A binder to this site on a thioesterase from an unclassified Nocardioides has a mixed chemical problem to solve. The surface combines aromatic and aliphatic side chains, which can be buried, with charged groups and exposed loop backbone, which need either water or a polar partner. The binder is a nanobody, and both chains are numbered sequentially, without an antibody numbering scheme. Nothing here has been made or tested, so every structure and binding effect is a computed prediction.

Target: MADLPERLAAIFADPPCAASLSTRVLDTRLRVAEPDATADAAHFSLELPQEAFGATGTAESYYLFLAASKALSGHVWAMYGDPGSEIESSMSLFSSVREPGTLTLTTEVLKKGRTIAFFRVTIQQNRKVIAECRSTRVFQA

Starting nanobody: QVQLQESGGGLVQPGGSLRLSCAASGSISDFNSLGWYRQPPGKQREWVATINRRGSTLYADSVKGRFAISRDNAKNTVYLQMNDLKPEDTAVYYCNAITLQGESWGQGTQVTVSS

Co-folded model of the target and the binder:
């Protein structure tokens, strides 16, 4: 686990891995952030591009969900060498995002079983929680 | 309680090659990932390479293009092919295996790159 930050950085820096984690819109905008990743949590910044905003002037929930999914998959890959198979996910959006800018994401391990684990991703803007995602993933024995 | 045993270390001249092996006492297909770490003299252990059960690989920048990790599930063995070795590759090399429950480590094998 001491080398987890290095593995996470390699995942987001490697061109094939980066391409598999995001579209062109998110390719350069989701970055590993401090504090350094641990087996319990990892931290990311997301710069929302103008393309993330819909006709109502608010960020589309699917951009936020994609960013959360990519961040979690990177953290999980760094911990276990495999992003797992996601069997459930959900997002609650508590506030609208109306301006381009930087969001922070925190990925967390909630519980680990033998082959199944439960995760959360928290999205914040200016230290205010704007969304929470849950993900359940299965790992082959 | 899978046990891991490294072999294949030794003394080699700069520019040379070595192949490390890591034999497991149980099936390596039970692990999410397998990897190699190294501890240079007087330094902390550092990550070298990882291979997952699907065959995807990831390398530290310092070895990319020179080292190749592979696995043979039938032999319960993971390998590290080390090419174009440099004096800074001198270290004890450790194999590890990762599950959701934790990590297992080998005892290490010494690699020395010296004229």
């Amino acid at each position: 686990m001491a080398d987890l930050p290095e593995r996470l950085a390699a995942i987001f820096a490697d061109p094939p891995c980066a391409a598999s984690l995001s579209t062109r819109v998110l390719d350069t905008r989701l970055r590993v952030a401090e504090p350094d990743a641990t087996a319990d949590a990892a931290h990311f910044s997301l710069e929302l591009p103008q393309e993330a905003f819909g006709a109502t002037g608010t960020a589309e929930s699917y951009y936020l969900f994609l960013a959360a999914s990519k961040a979690l998959s990177g953290h999980v890959w760094a911990m276990y060498g495999d992003p797992g198979s996601e069997i459930e996910s959900s997002m609650s959006l508590f506030s609208s995002v109306r301006e381009p800018g930087t969001l922070t994401l925190t990925t967390e391990v909630l519980k680990k079983g033998r082959t199944i684990a439960f995760f959360r991703v928290t999205i914040q803007q200016n230290r205010k929680v704007i969304a929470e995602c849950r993900s359940t993933r299965v790992f082959q024995a | 309680q899978v046990q891991l045993q490294e072999s294949g270390g030794g003394l080699v001249q700069p520019g040379g090659s070595l192949r490390l092996s890591c034999a497991a006492s149980g099936s390596i297909s039970d692990f999410n990932s397998l990897g190699w770490y190294r501890q240079p003299p007087g330094k902390q252990r550092e990550w070298v390479a990882t291979i997952n059960r699907r065959g995807s690989t990831l390398y530290a920048d310092s070895v990319k293009g020179r080292f190749a990790i592979s696995r043979d599930n039938a032999k319960n063995t993971v390998y590290l092919q080390m090419n174009d070795l440099k004096p800074e590759d001198t270290a004890v090399y450790y194999c590890n295996a990762i599950t959701l429950q934790g990590e297992s480590w080998g005892q290490g094998t010494q690699v020395t790159v010296s004229s």

In the starting model, the binder's framework residues Tyr37 and Trp47 sit against the target's N-terminal stretch around Arg7. CDR1 and CDR2 reach the target's Trp77 to Asp82 segment, while CDR3 lies between its Tyr80, Phe139 and the Lys112 to Thr115 turn. All substitutions are in the binder, and each design is made from, and compared with, the best design so far.

When you put Asp30Tyr/Arg54Lys into the binder, predicted affinity holds about level. Asp30 only grazes the target's Ala141, and tyrosine finds no steady partner. Lysine keeps the positive charge but loses Arg54's salt bridge to the target's Asp82, which suggests that this bridge is dispensable here. The starting design stays in place.

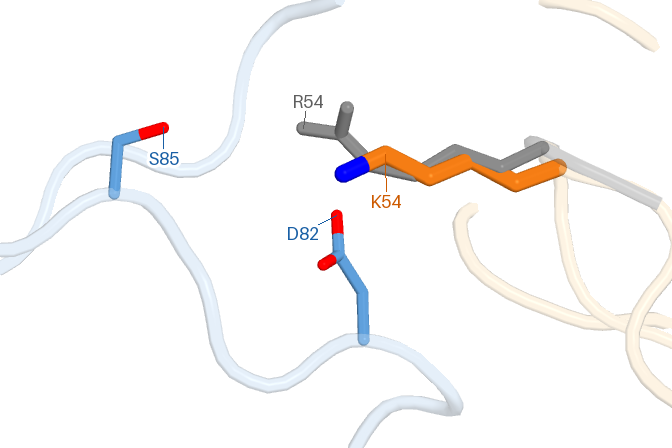
Arg54Lys beside the target's Asp82 and Ser85, with the old side chain gray, the new one orange and target residues blue. Here and below, any dashes link polar atoms that lie close in one sampled model; the description keeps to bonds found in a majority of the models.

The Leu58Trp/Leu100Phe mutant should bind far less avidly than the starting design. In CDR2, Leu58 rests on the target's Ala10, Ile11 and Trp77, and in CDR3, Leu100 rests on its Tyr80, Thr115 and Phe139. Both grow into aromatics and no reliable complex emerges, so crowding at either site is possible.

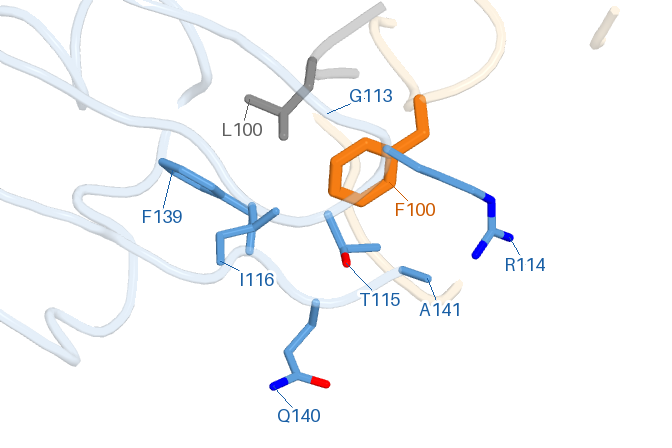
Leu100Phe, overlaid on the earlier pose, near the target's Arg114, Thr115 and Phe139.

Predicted binding under Asp30Glu/Ser33Val is severely impaired, with no dependable pose. Both original CDR1 residues make only glancing contact, Ser33 with the target's Tyr80 and Gly81. A branched valine may fit poorly there, but such faint contacts do not explain so large a loss.

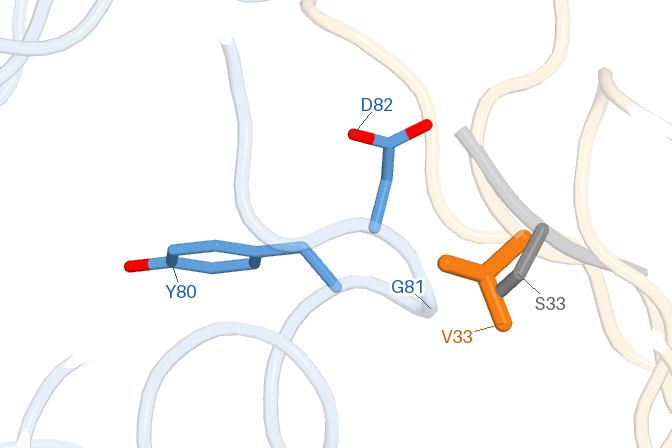
Ser33Val, overlaid on the earlier pose, by the target's Tyr80, Gly81 and Asp82.

With Asn52Ile/Ser56Lys, modelled affinity falls sharply and the docking becomes uncertain. In CDR2, Asn52 hydrogen-bonds to the backbone of the target's Gly81, which an isoleucine side chain cannot do. Lysine meanwhile puts length and charge where Ser56 just brushes the target's Trp77. Either could be responsible.

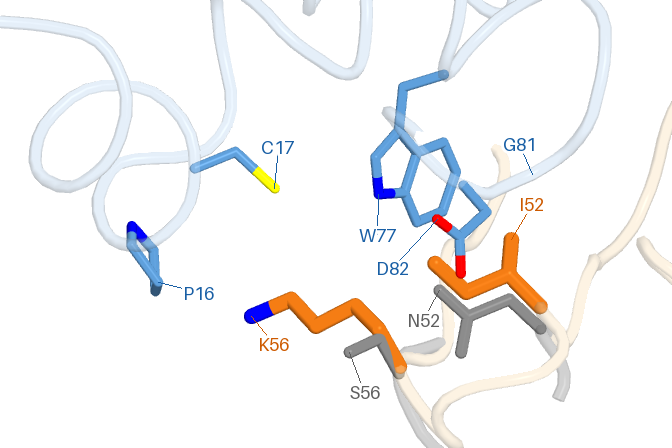
Asn52Ile/Ser56Lys, overlaid on the earlier pose, with the target's Trp77, Gly81 and Asp82.

The Asn32Asp/Arg53Tyr/Ile98Val/Glu103Ala mutant should bind much more weakly, and it has no convincing pose. Asn32 lies on the target's Tyr80, which Ile98 also skims. Arg53 hydrogen-bonds to the target backbone at Gln140 and Ala141, and Glu103 does so at Met1. Both of those polar side chains go, and a negative charge arrives near the target's Asp82, so the cause cannot be singled out.

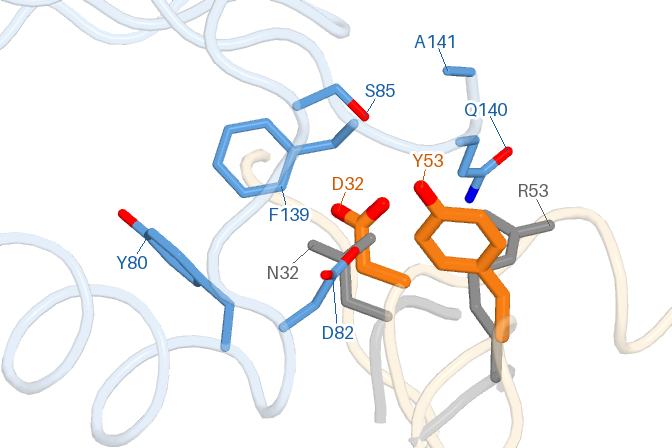
Asn32Asp/Arg53Tyr among the target's Tyr80, Asp82, Gln140 and Ala141.

Binding under Ser29Arg/Asn52Val is predicted to be badly impaired, again without a trustworthy pose. Ser29 hardly reaches the target's Ala141. This is another branched hydrocarbon replacing Asn52 beside the target's Gly81, which hints that such side chains suit the spot poorly, although neither is tested alone.

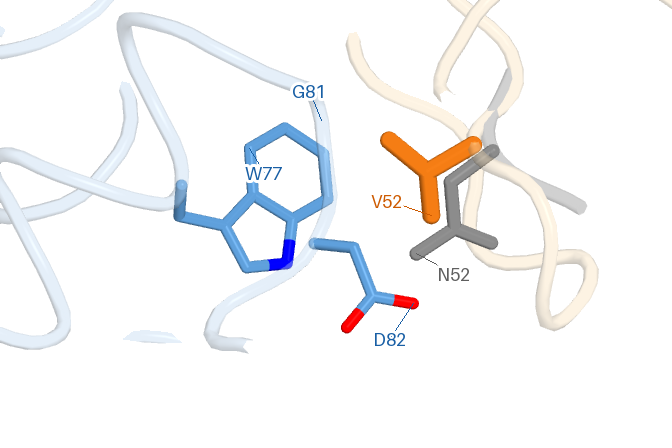
Asn52Val, overlaid on the earlier pose, near the target's Trp77, Gly81 and Asp82.

When you introduce Ile98Met/Leu100Phe, predicted affinity rises. Flexible Met98 settles onto the target's Tyr80, which isoleucine only skims. Phe100 keeps leucine's contacts, including a backbone hydrogen bond to the target's Lys112, and extends its packing to that residue and to Arg114, Ile116 and Ala117. The ring plausibly fills this space more completely. The binder's Asn32 now hydrogen-bonds to the target's Tyr80 backbone, while Asn52 loses its hold on the target's Gly81.

This pair is carried forward. Since Phe100 is accommodated here, Trp58 becomes the likelier cause of the loss with Leu58Trp/Leu100Phe.

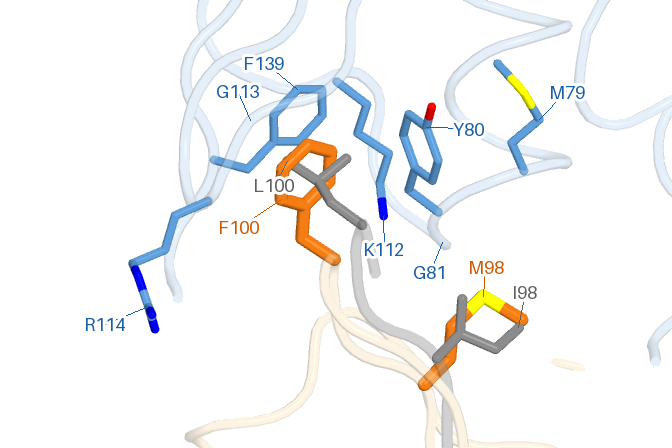
Ile98Met/Leu100Phe with the target's Tyr80, Lys112, Arg114 and Phe139.

The Asp30Asn/Leu58Asp mutant should bind far less avidly than the best design so far, and its placement is unresolved. Position 30 is peripheral, whereas Leu58 covers the target's Ile11 and Trp77. The likely cost is putting a carboxylate, which is expensive to strip of water, on that nonpolar patch.

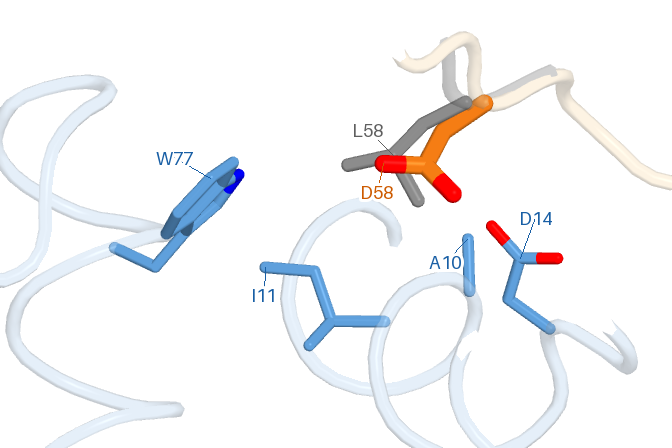
Leu58Asp facing the target's Ala10, Ile11, Asp14 and Trp77.

Modelled binding under Asn32Tyr/Phe100Ile is greatly impaired, and no clear pose survives. Tyrosine needs much more room than Asn32 beside the target's Tyr80 to Asp82, and isoleucine lacks the flat face that Phe100 offers the target's Tyr80 and Phe139. Either misfit could be enough.

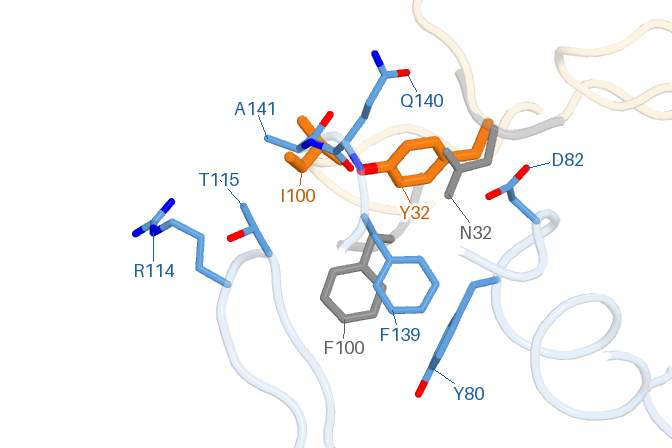
Asn32Tyr/Phe100Ile, overlaid on the earlier pose, near the target's Tyr80, Asp82 and Phe139.

With Arg54His/Leu58His/Thr99Asp/Phe100Tyr, computed affinity drops steeply and the complex is poorly defined. Arg54's bridge to the target's Asp82 is given up, and Thr99, at the edge of the target's Tyr80, becomes an acid. Positions 58 and 100 both take polar groups into packed surroundings, which may be the larger penalty.

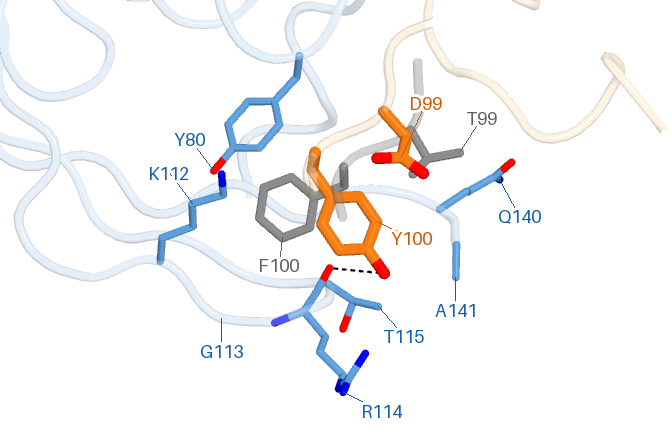
Thr99Asp/Phe100Tyr by the target's Tyr80, Lys112, Arg114 and Thr115.

The Arg54Gln/Phe100Ala mutant should bind far more weakly, with no credible docking. Glutamine cannot form a salt bridge with the target's Asp82, but Lys54 loses that bridge without evident harm. Suspicion therefore falls on alanine, whose methyl group would leave most of Phe100's space empty.

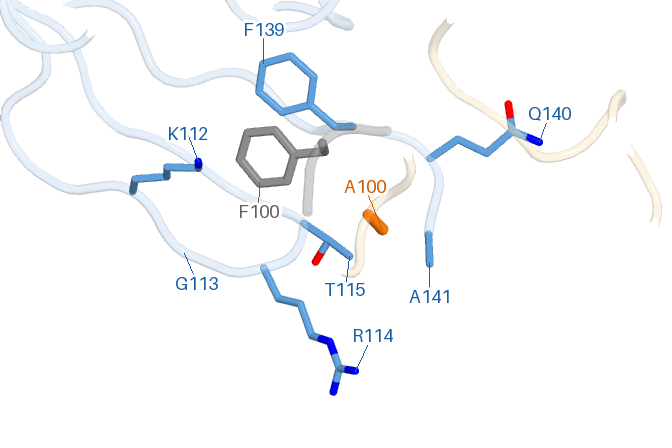
Phe100Ala amid the target's Lys112, Arg114, Thr115 and Phe139.

Predicted binding under Asn32Ser/Leu58Phe is heavily impaired, and the pose is again uncertain. Serine offers less surface than Asn32 to the target's Gly81 and Asp82. Phenylalanine keeps position 58 nonpolar, but like tryptophan it may be too bulky against the target's Ile11 and Trp77.

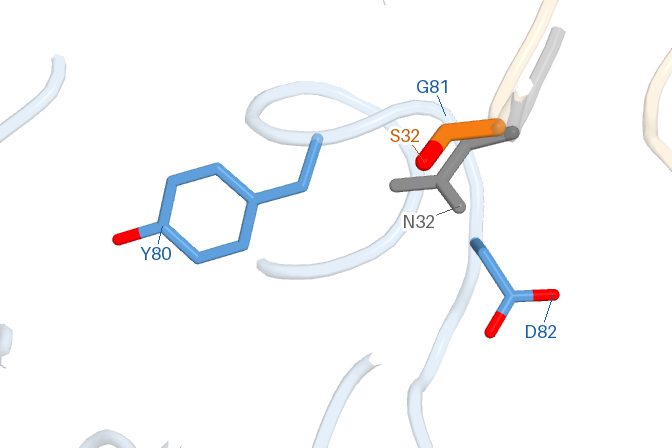
Asn32Ser, overlaid on the earlier pose, beside the target's Tyr80, Gly81 and Asp82.

When you put in Asp30Ser/Thr50Ser, predicted affinity rises. Ser30 grazes the target's Gln140 instead of Ala141, and Ser50 gives up threonine's faint touch on the target's Arg7. These contacts do not account for the gain, though removing a charge or a methyl group could help indirectly. Both serines are carried forward.

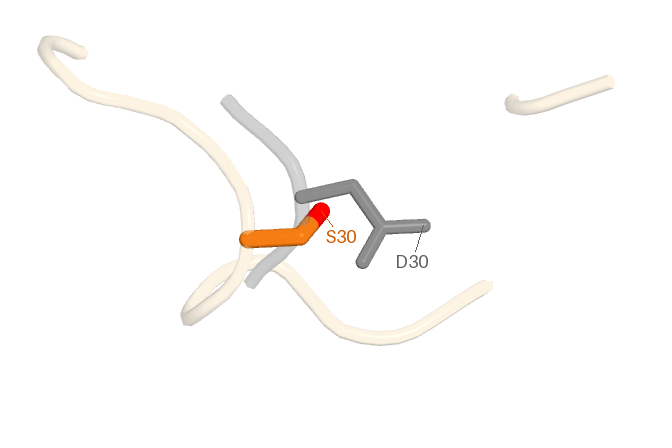
Asp30Ser, with no target residue near enough to be drawn.

The Ser50Thr/Thr99Gly mutant should bind less avidly than the best design so far. Neither residue at 50 has a steady target contact, and position 99 still just skims the target's Tyr80. Elsewhere Met98 gains the target's Arg7, but Ser56 and Leu58 leave its Trp77 and Trp47 leaves its Asp3. A shift in seating may explain the loss.

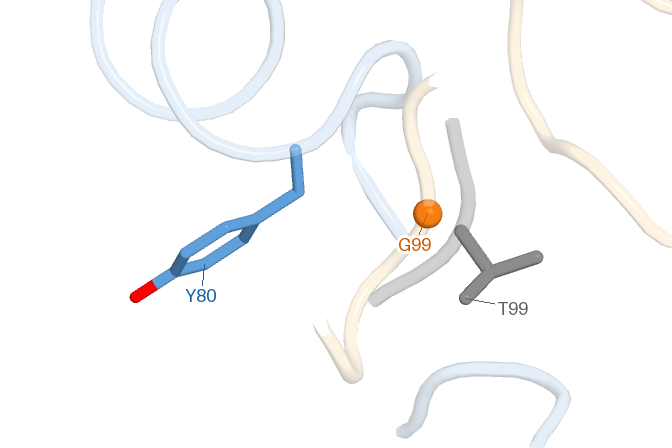
Thr99Gly next to the target's Tyr80.

Binding under Ser33Gln/Leu58Val/Phe100Asp/Gln101Phe is expected to be severely impaired, with no settled pose. Ser33 grows where it meets the target's Gly81, Leu58 shortens, and Gln101 loses the amide that can bond to the target backbone at Arg114 and Gln140. Replacing the well-packed Phe100 with a charge looks costliest, but that is an inference.

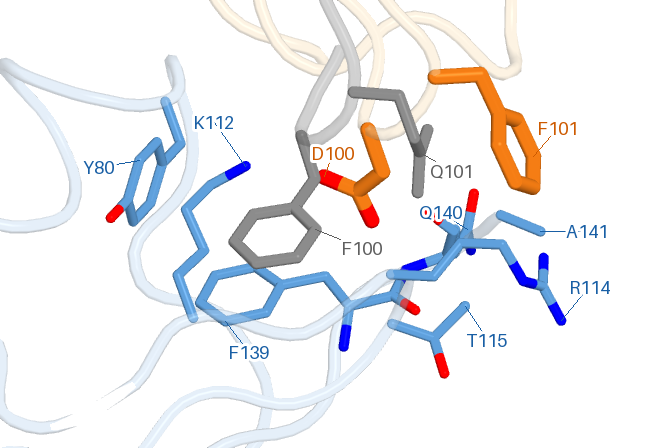
Phe100Asp/Gln101Phe, overlaid on the earlier pose, near the target's Tyr80, Arg114, Phe139 and Gln140.

With Asn32Leu/Phe100Leu, modelled affinity falls. Leu32 trades asparagine's hydrogen bond for packing on the target's Tyr80 and Phe139. Leu100 keeps the backbone bond to the target's Lys112 but no longer reaches its Arg114 or Ile116. The binder's Lys64 also loses a salt bridge to the target's Asp14. Thinner packing at 100 is a plausible cause.

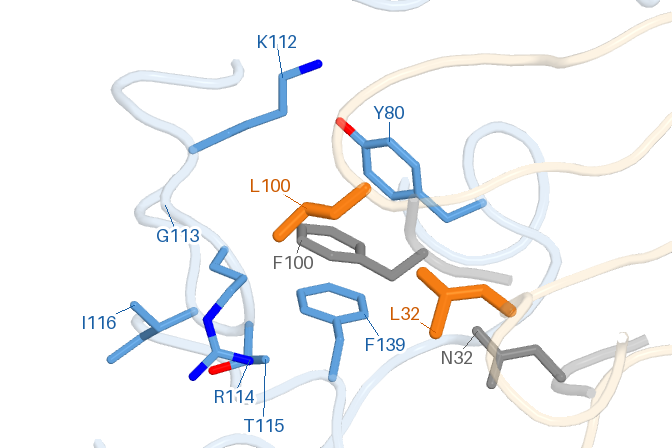
Asn32Leu/Phe100Leu among the target's Tyr80, Lys112, Arg114, Ile116 and Phe139.

The Arg53Ser/Ser56Ala/Leu58Ile/Phe100Pro mutant should bind less avidly than the best design so far. Ala56 and Ile58 preserve their predecessors' packing, and position 53 switches its hydrogen bond from the target's Gln140 to Asp82. Pro100 touches only the target's Ala141, losing all of phenylalanine's packing and the backbone bond to Lys112, which probably drives the decline.

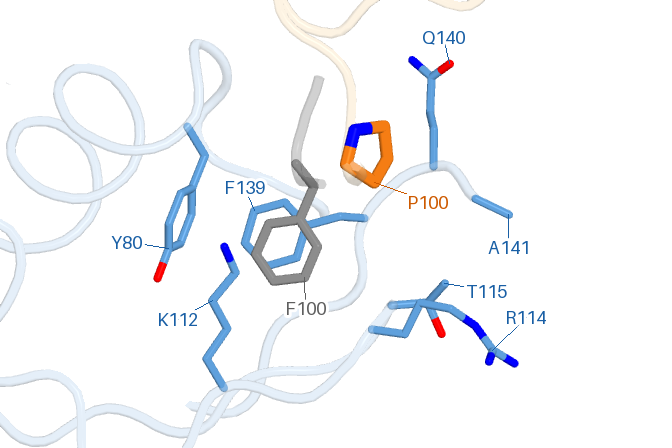
Phe100Pro with the target's Tyr80, Lys112, Phe139 and Ala141.

Predicted binding under Asn32Leu/Thr99Gly/Gln101Arg/Gly102Asp is improved. Leu32 gives up a hydrogen bond but packs against the target's Tyr80, Asp82 and Phe139, this time with Phe100 still present. Arg101 lies along the target's Arg114 and hydrogen-bonds to its Gly113 backbone, despite the like charge of its Lys112 nearby. Gly99 and Asp102 have no steady target contacts.

In CDR2, Asn52 gains a hydrogen bond to the target's Asp82, and Arg54 gains one to its Gly84 backbone. All four substitutions are kept, and none can be credited alone. Leu32 and Gly99 each also appear in a design predicted to be weaker, so their company evidently matters.

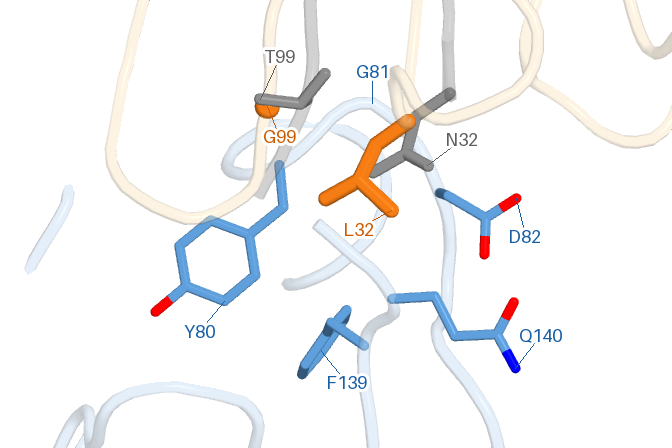
Asn32Leu/Thr99Gly near the target's Tyr80, Asp82 and Phe139.

That design is the best overall, with a confidently modelled interface and far stronger predicted binding than the start. It carries Asp30Ser/Asn32Leu/Thr50Ser/Ile98Met/Thr99Gly/Leu100Phe/Gln101Arg/Gly102Asp.

Final nanobody: QVQLQESGGGLVQPGGSLRLSCAASGSISSFLSLGWYRQPPGKQREWVASINRRGSTLYADSVKGRFAISRDNAKNTVYLQMNDLKPEDTAVYYCNAMGFRDESWGQGTQVTVSS

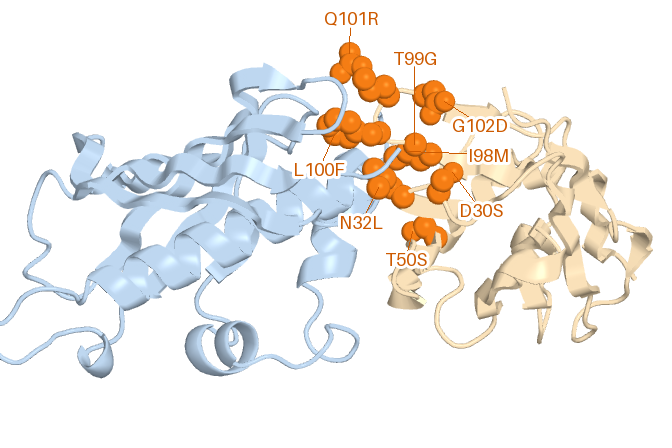
The whole final complex, with the target pale blue, the binder pale orange and side chains that differ from the start as orange spheres.

The predictions favor a nonpolar cluster around the target's Tyr80 and Phe139, built from phenylalanine at binder position 100, methionine at 98 and leucine at 32. Every design that replaces Phe100 is predicted to bind worse, although each carries other substitutions too. The target's Ile11 and Trp77 appear to want a medium-sized aliphatic residue at 58, where leucine serves and isoleucine keeps the same contacts.

Around that core, the models favor polar partners, with Asn52, Arg53 and Arg54 at the target's Asp82 and a hydrogen-bond donor at 101 for its Gly113 turn. Small serines remain at 30, 33, 50 and 56, and the untested framework pair Tyr37 and Trp47 holds the target's Arg7 region. On this evidence, avoid aromatic or charged residues at 58, branched hydrocarbons at 52, and small or polar replacements at 100.